Target, an addiction module antitoxin from the Bacteroidota/Chlorobiota group (possibly a single domain of it): MSYTVIIVKSAKKQIIKLPAFAIKEIFKKLIELETTPFPHGYKKLSGFENLYRVRVGQYRIIYYVDNNILIITVVKIGHRKDVYRL

Starting binder, a nanobody (VHH): QVQLVESGGGVVQPGRSLRLSCAASGFTSSIIIMGWYRQAPGKQRELVASILVEGGITNYADSVKGRFTISRDNSKNTMYLQMNSLKPEDTAVYYCATKTVEDLEGEPYWGQGTQVTVSS

Backbone model:
Amino acid sequence: MSYTVIIVKSAKKQIIKLPAFAIKEIFKKLIELETTPFPHGYKKLSGFENLYRVRVGQYRIIYYVDNNILIITVVKIGHRKDVYRL
Amino acid sequence: QVQLVESGGGVVQPGRSLRLSCAASGFTSSIIIMGWYRQAPGKQRELVASILVEGGITNYADSVKGRFTISRDNSKNTMYLQMNSLKPEDTAVYYCATKTVEDLEGEPYWGQGTQVTVSS
Repeated sequence: MSYTVIIVKSAKKQIIKLPAFAIKEIFKKLIELETTPFPHGYKKLSGFENLYRVRVGQYRIIYYVDNNILIITVVKIGHRKDVYRL
Repeated sequence: QVQLVESGGGVVQPGRSLRLSCAASGFTSSIIIMGWYRQAPGKQRELVASILVEGGITNYADSVKGRFTISRDNSKNTMYLQMNSLKPEDTAVYYCATKTVEDLEGEPYWGQGTQVTVSS
């Protein structure tokens, strides 16, 4: 079963600001989500349904999974909270 | 300061409608999802409806599908729950809730709640 991955406008803007190596790794993970929506290292976010995150290096992809229409919506790219900020 | 302030609760007869509002302040671009929970006496708190801030995708509990509609005003940090065809089973305290990128793995931030009572 294959999902269509959609990236919201604000998440696209976040991605283009990242270092080239991070963009590559995020893109690889987004392609993986098309066939594996719950890949190794994913986590369901508490308090709400169908909201997940997966780690890619120093970053997290926050995504929403709609199993009825097979769409994954990437809503945010997060940086690991405290690791690389002073 | 971060605040979630609910309003619009009340006492109504079965079959009637109410509109709940949740005004969020002190958060802006870091909120990723908003929603409504409810807790009836003697029951666990349950998610009723949610809406993604980006993209506007909604989700509903089976018990309210077709009767409740969640929406958000993009120009204001205000979320609404239109509750139609209310039933006595909808009687509960309704809480606004949010999740931000800062609290991804923690519990949602909660409002104080607003009472909805549906009785003859």

The site comprises the target loop from L45 to N50, neighboring strands bearing L51, R53, R60, I62, Y64, T73, V75 and K76, and an edge around V8 and helical S10. In the starting model, binder I33, L47, S50, K99 and P108 surround target F48. Binder L52 and I57 rest against target Y64, binder E54 hydrogen-bonds to target S10, and binder E105 forms salt bridges with target K43, R53 and R55.

All structures and effects on binding are computed from a structure prediction model, not measured. Numbering is sequential along each chain and follows no antibody scheme. Substitutions are always in the binder, and each mutant is built on and compared with the best design so far, the incumbent.

## N59R and T98R

N59R in CDR2 with T98R in CDR3 is predicted to weaken binding. Both original residues are marginal contacts, N59 grazing target E49, N50 and Y64, and T98 grazing target F48. Two long, charged side chains may be hard to accommodate, but the mutant cannot be placed reliably on the target, leaving the cause open.

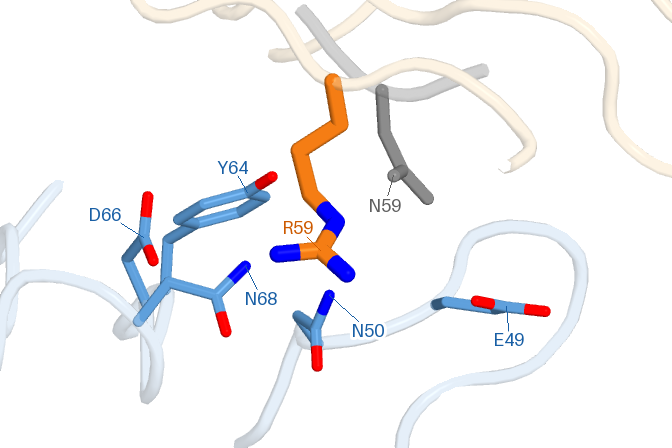
N59R with target E49, N50 and Y64, showing the old side chain in gray, the new one in orange and target residues in blue. Here and below, any dashes link polar atoms that lie close in one sampled model; the text goes by what most predictions agree on, which may be fewer bonds.

## G55V

G55V in CDR2 leaves predicted binding about the same. Valine reaches target V8, where glycine has no consistent partner, but binder I32 loses target K76 and binder I57 loses target T73. The gain and losses may cancel, and the starting design remains the incumbent.

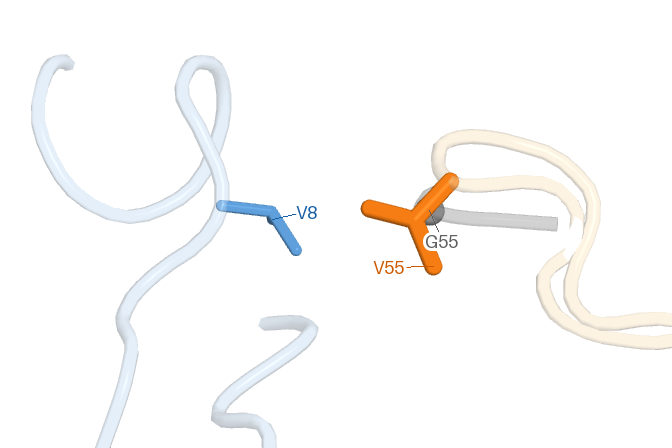
G55V beside target V8.

## M34W and E54L

The combination of M34W in CDR1 and E54L in CDR2 is strongly disfavored by the calculation. E54 lies against target V8 and S10, making a hydrogen bond to the latter that a leucine side chain cannot. M34 only brushes target F48, and tryptophan could crowd the nanobody's own core. Without a dependable model of the complex, both explanations are conjecture.

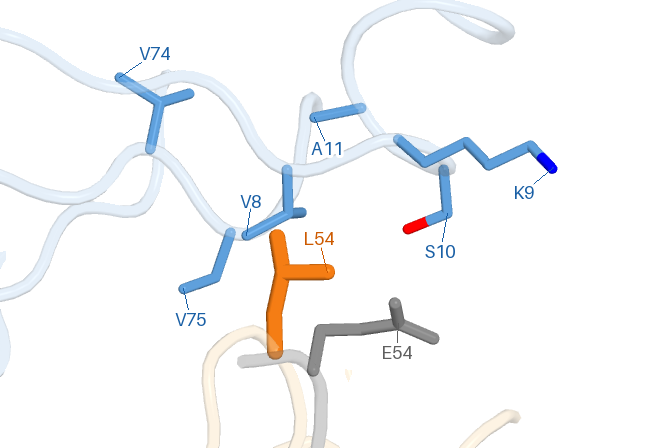
E54L laid onto the incumbent's pose, near target V8, K9 and S10.

## S50R and V101I

Predicted binding is much weaker with S50R in CDR2 and V101I in CDR3. In the incumbent, S50 touches target F48 and V101 touches target K76. The mutant's placement is uncertain. Arginine may be a poor fit beside the enclosed phenyl ring, although its effect cannot be separated from that of the isoleucine.

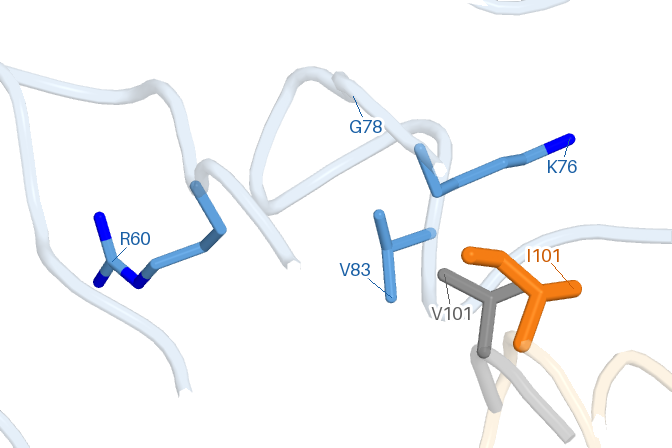
V101I with target R60, K76, G78 and V83.

## L52I

L52I in CDR2 is expected to hurt binding. Leucine sits against target Y64, and the isoleucine mutant yields no trustworthy arrangement. Since the two residues are similar in size and hydrophobicity, the position of the branch probably matters on this strand surface.

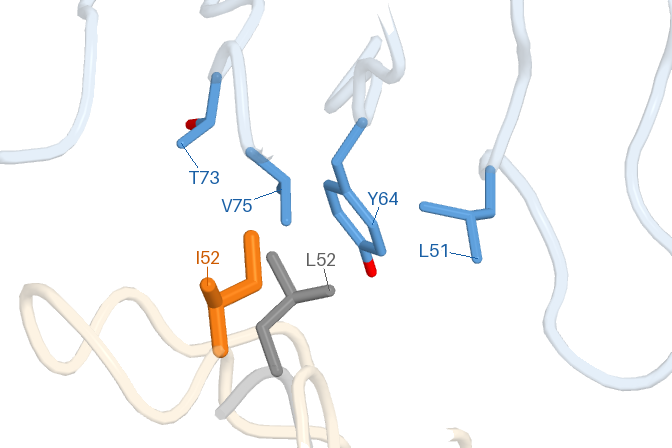
L52I with target L51, Y64, T73 and V75.

## E54L and N59T

Together, the CDR2 substitutions E54L and N59T are predicted to weaken binding greatly. The first removes the side chain that hydrogen-bonds to target S10, and the second alters a glancing contact near target Y64. No new contacts can be assigned with confidence. Both mutants containing E54L fare badly, which suggests a role for the glutamate without isolating it.

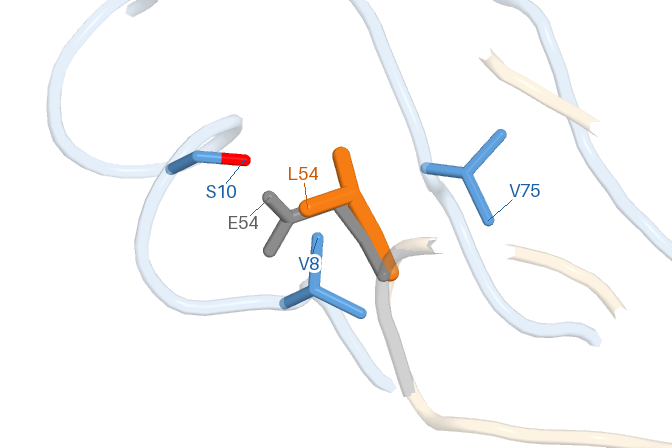
E54L superimposed on the incumbent's pose, with target V8, S10 and V75.

## V101S

V101S in CDR3 is predicted to strengthen binding greatly, and this mutant becomes the incumbent. Serine keeps valine's contact with target K76. Elsewhere, binder Y37 gains packing against target F48 and a hydrogen bond to its backbone, binder I32 shifts from target K76 to V75, and binder E105 loses its salt bridge to target R55. A polar, unbranched residue may suit the lysine's surroundings and let the interface settle differently.

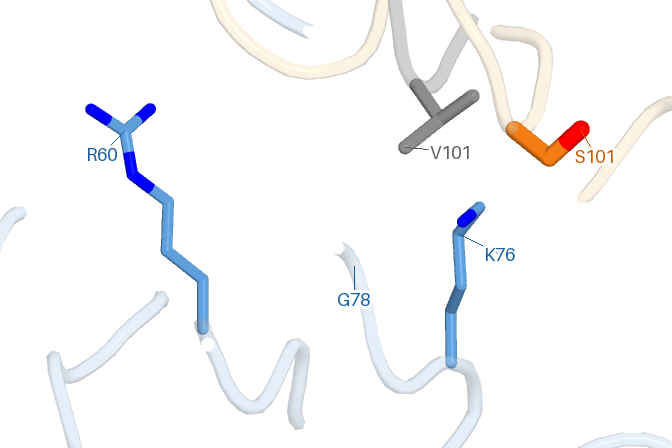
V101S with target R60, K76 and G78.

## S101Q and E105Y

The calculation disfavors S101Q combined with E105Y, both in CDR3. Glutamine stays against target K76 and adds a hydrogen bond from its own backbone. Tyrosine lies on target L45, R60 and I62 but gives up the incumbent's salt bridges to target K43, R53 and R60. Binder Y37 also loses its hydrogen bond to target F48. Lost charge pairing is a plausible cause.

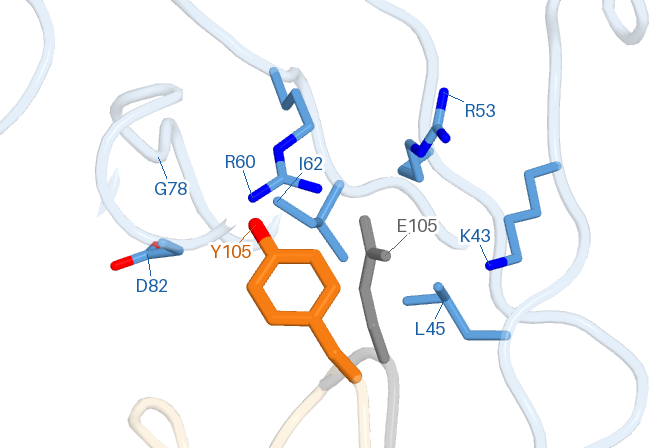
E105Y among target K43, L45, R53, R60 and I62.

## G35A

G35A in CDR1 is expected to hurt binding considerably. The added methyl group meets target F48, which glycine scarcely reaches, while binder Y37 and L47 both lose their contacts with that residue. The absence of a side chain at position 35 appears to leave room for the ring to seat against the framework.

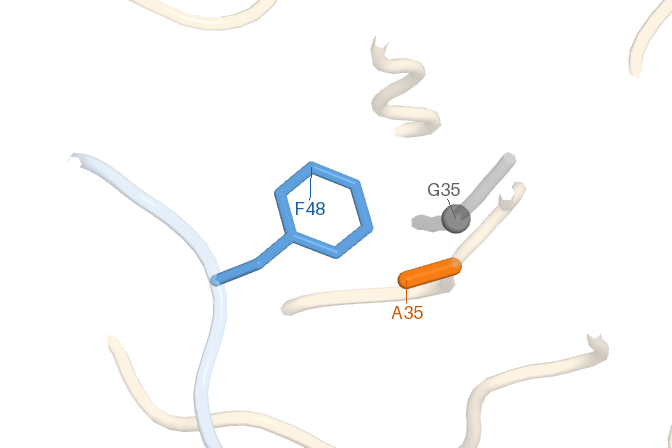
G35A beside target F48.

## L52D and E107L

With L52D in CDR2 and E107L in CDR3, predicted binding is far weaker. In the incumbent, L52 covers target Y64, T73 and V75, whereas E107 only skims target S46. Burying a carboxylate on a largely nonpolar patch is likely to be costly, but the substitutions are paired and the mutant has no reliable bound model.

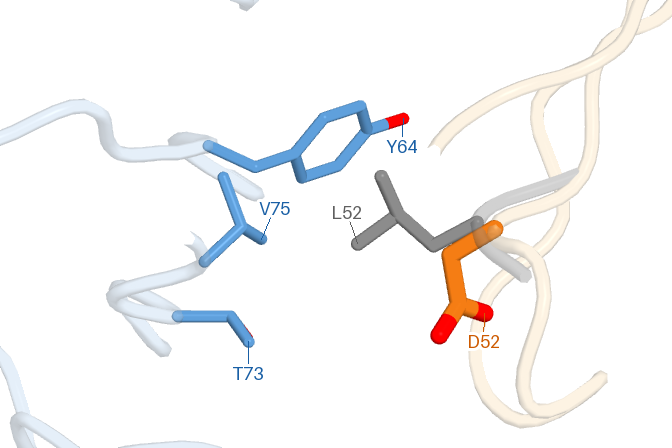
L52D laid onto the incumbent's pose, facing target Y64, T73 and V75.

## P108A

P108A in CDR3 is predicted to weaken binding. Proline touches target G47 and F48, and alanine retains only G47. Binder A97 gains contact with target F48, but that residue loses packing from binder L47 and its hydrogen bond from binder Y37. Binder I57 also leaves target Y64. Proline may supply both packing surface and a useful loop constraint.

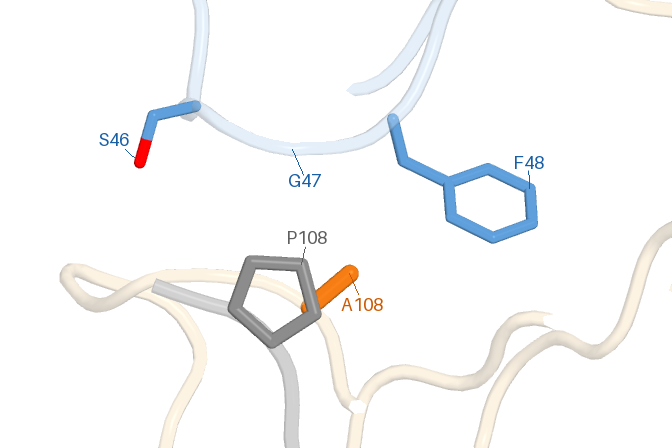
P108A with target S46, G47 and F48.

## S50M and L104V

S50M in CDR2 with L104V in CDR3 is favored by the calculation, and both are carried forward. Methionine extends serine's contact with target F48 to include Y64, while valine keeps target I62 and releases K76. Binder I33, N59 and A97 gain contacts with target L51, Y64 and F48, respectively, although binder I32, Y37 and S101 each give up an interaction. A flexible nonpolar chain bridging two aromatic rings could explain the gain, but neither substitution is tested alone.

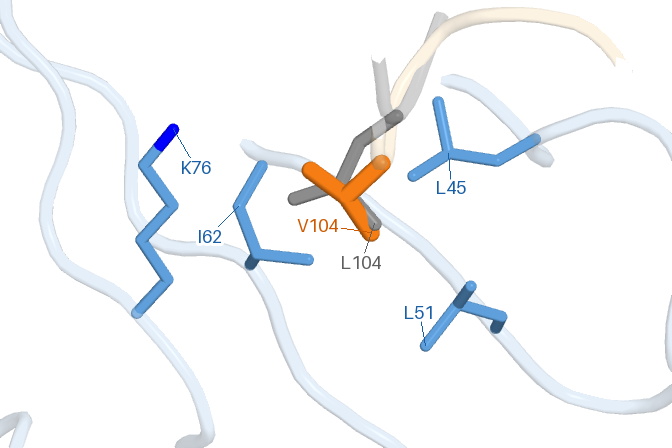
L104V with target L45, L51, I62 and K76.

## I57V and T98P

Pairing I57V in CDR2 with T98P in CDR3 is expected to hurt binding severely. I57 rests on target Y64, and T98 makes only faint contact with target F48. The new interface is unresolved. Proline could distort the base of CDR3 by removing a backbone hydrogen-bond donor, and the shorter valine could also contribute.

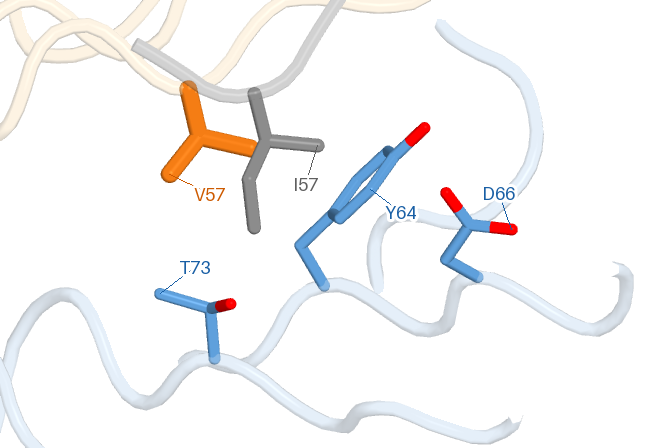
I57V with target Y64, D66 and T73.

## A97Y

A97Y in CDR3 is strongly disfavored by the calculation. Alanine already touches target F48 in the incumbent, so tyrosine probably competes for the space that ring occupies. The modelled complex is too uncertain to confirm a clash.

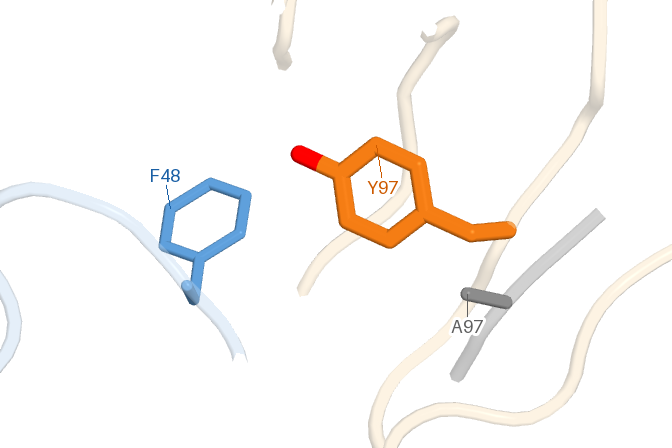
A97Y beside target F48.

## G55A and I57T

Predicted binding is stronger with G55A and I57T in CDR2, and this mutant takes over as incumbent. Alanine lightly brushes target V8 and T73, where glycine has no lasting contact, and threonine preserves packing against target Y64. Binder G106 loses its backbone hydrogen bond to target S46. These small changes do not readily explain the improvement.

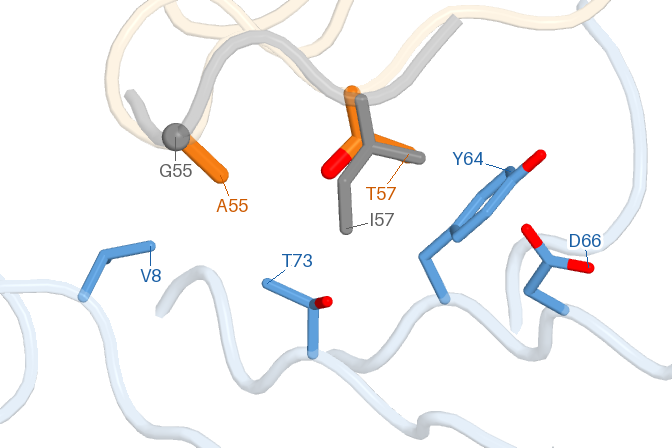
G55A and I57T with target V8, Y64, D66 and T73.

## E54V and S101Y

E54V in CDR2 with S101Y in CDR3 is predicted to weaken binding sharply. Valine keeps target V8 but loses glutamate's hydrogen bonds to target S10 and the backbone of K9 and S10. Tyrosine retains the backbone bond to target K76, adds packing against target S10, Q14 and K76, and hydrogen-bonds to Q14. Binder N59 loses its bond to target Y64. The added surface apparently cannot replace the lost polar contacts.

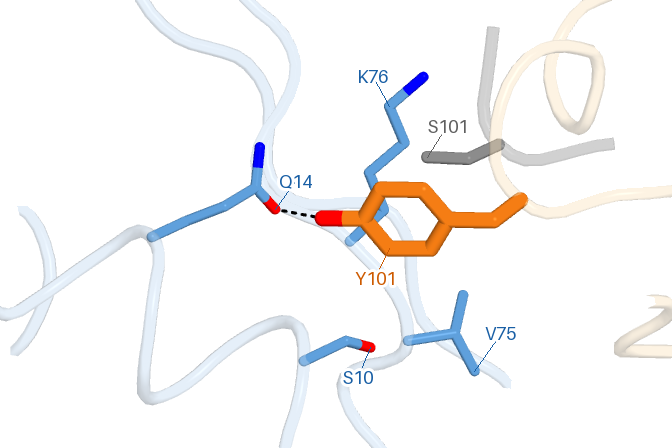
S101Y with target S10, Q14, V75 and K76.

## I33L and E105Q

The calculation strongly disfavors I33L in CDR1 together with E105Q in CDR3. Leucine retains target F48 and L51. Glutamine has no persistent partner, forfeiting salt bridges to target R53 and R60 and packing against target L45, R60 and I62. Binder Y37 and A97 also stop packing against target F48. The result again suggests a need for negative charge at position 105, though I33L may share responsibility.

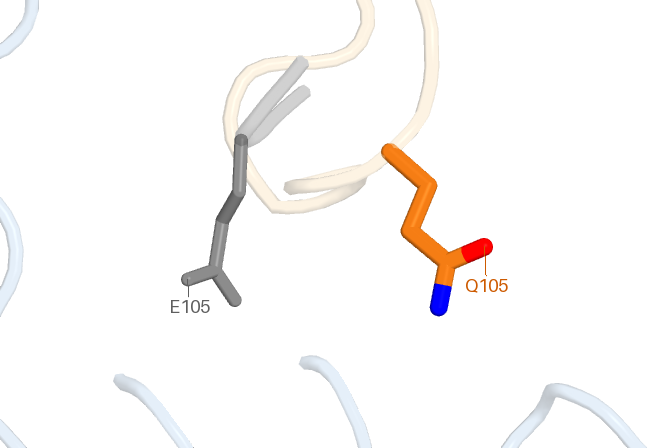
E105Q with the old binder laid onto the new pose, where no target residue is close enough to draw.

## G106I

G106I in CDR3 is expected to make little difference to binding and is not retained. Like glycine, isoleucine only grazes target S46, and it adds a faint contact with target R85. The position appears to be peripheral.

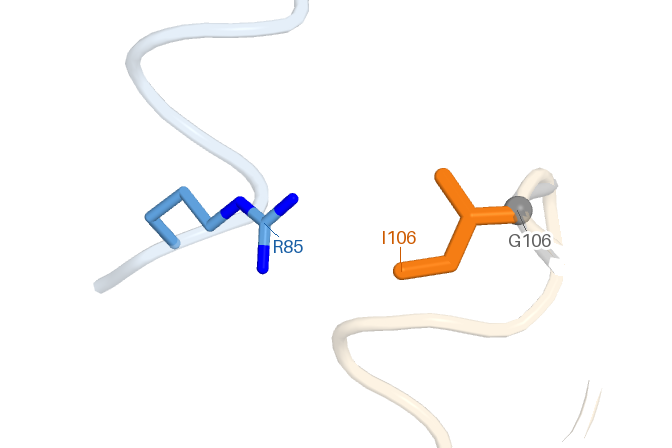
G106I near target R85.

## S101R

Predicted binding is essentially unchanged by S101R in CDR3, so serine stays. Arginine preserves the backbone hydrogen bond to target K76, lies against that lysine and hydrogen-bonds to target S10. Its tolerance suggests that serine's advantage over valine reflects polarity or lack of branching near the backbone more than small size.

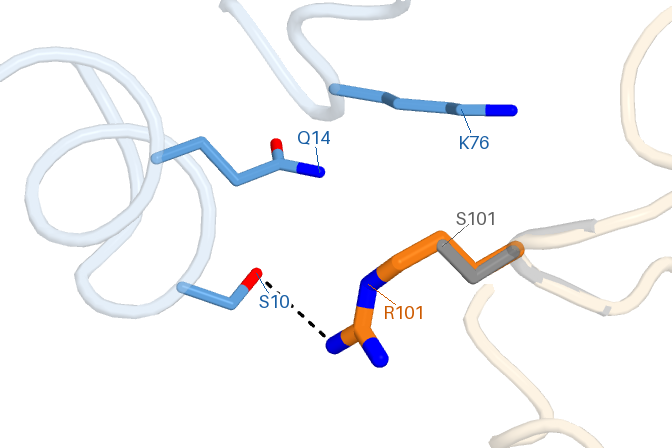
S101R with target S10, Q14 and K76.

## The resulting design

The highest-ranked design carries S50M, G55A, I57T, V101S and L104V. Its interface is modelled with confidence, and its predicted binding is much stronger than that of the starting design.

Sequence: QVQLVESGGGVVQPGRSLRLSCAASGFTSSIIIMGWYRQAPGKQRELVAMILVEAGTTNYADSVKGRFTISRDNSKNTMYLQMNSLKPEDTAVYYCATKTSEDVEGEPYWGQGTQVTVSS

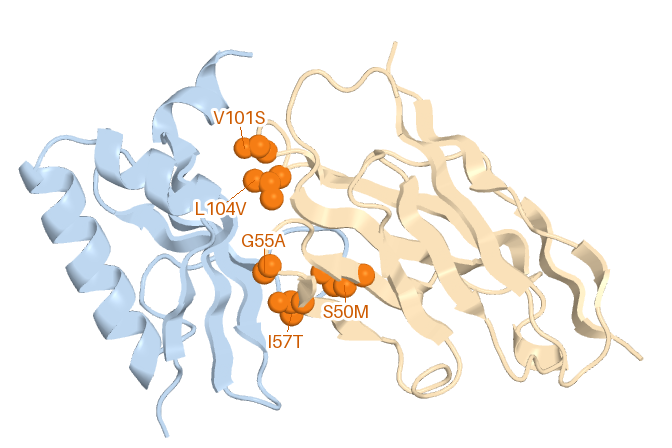
The final complex, with the target in pale blue, the binder in pale orange and side chains that differ from the start as orange spheres.

The predictions favor a close-fitting, mostly nonpolar pocket for target F48, formed by binder I33, Y37, L47, M50, A97, K99 and P108. Glycine at position 35 and alanine at 97 appear to leave the room this ring needs. Next to the pocket, target Y64 is best served by packing from binder M50, L52 and T57 and a hydrogen bond from binder N59.

The favored polar anchors are two glutamates, binder E54 at target K9 and S10, and binder E105 at target R53 and R60, although the evidence for both comes from double mutants. Binder V104 covers target I62, and position 101 does best with a polar residue, serine or arginine, whose backbone bonds to target K76.

The calculations argue against enlarging binder positions 35 or 97, replacing L52 or P108, and trading either anchoring glutamate for an uncharged residue. Extra bulk at the rim, such as valine at 55 or isoleucine at 106, brings no predicted benefit.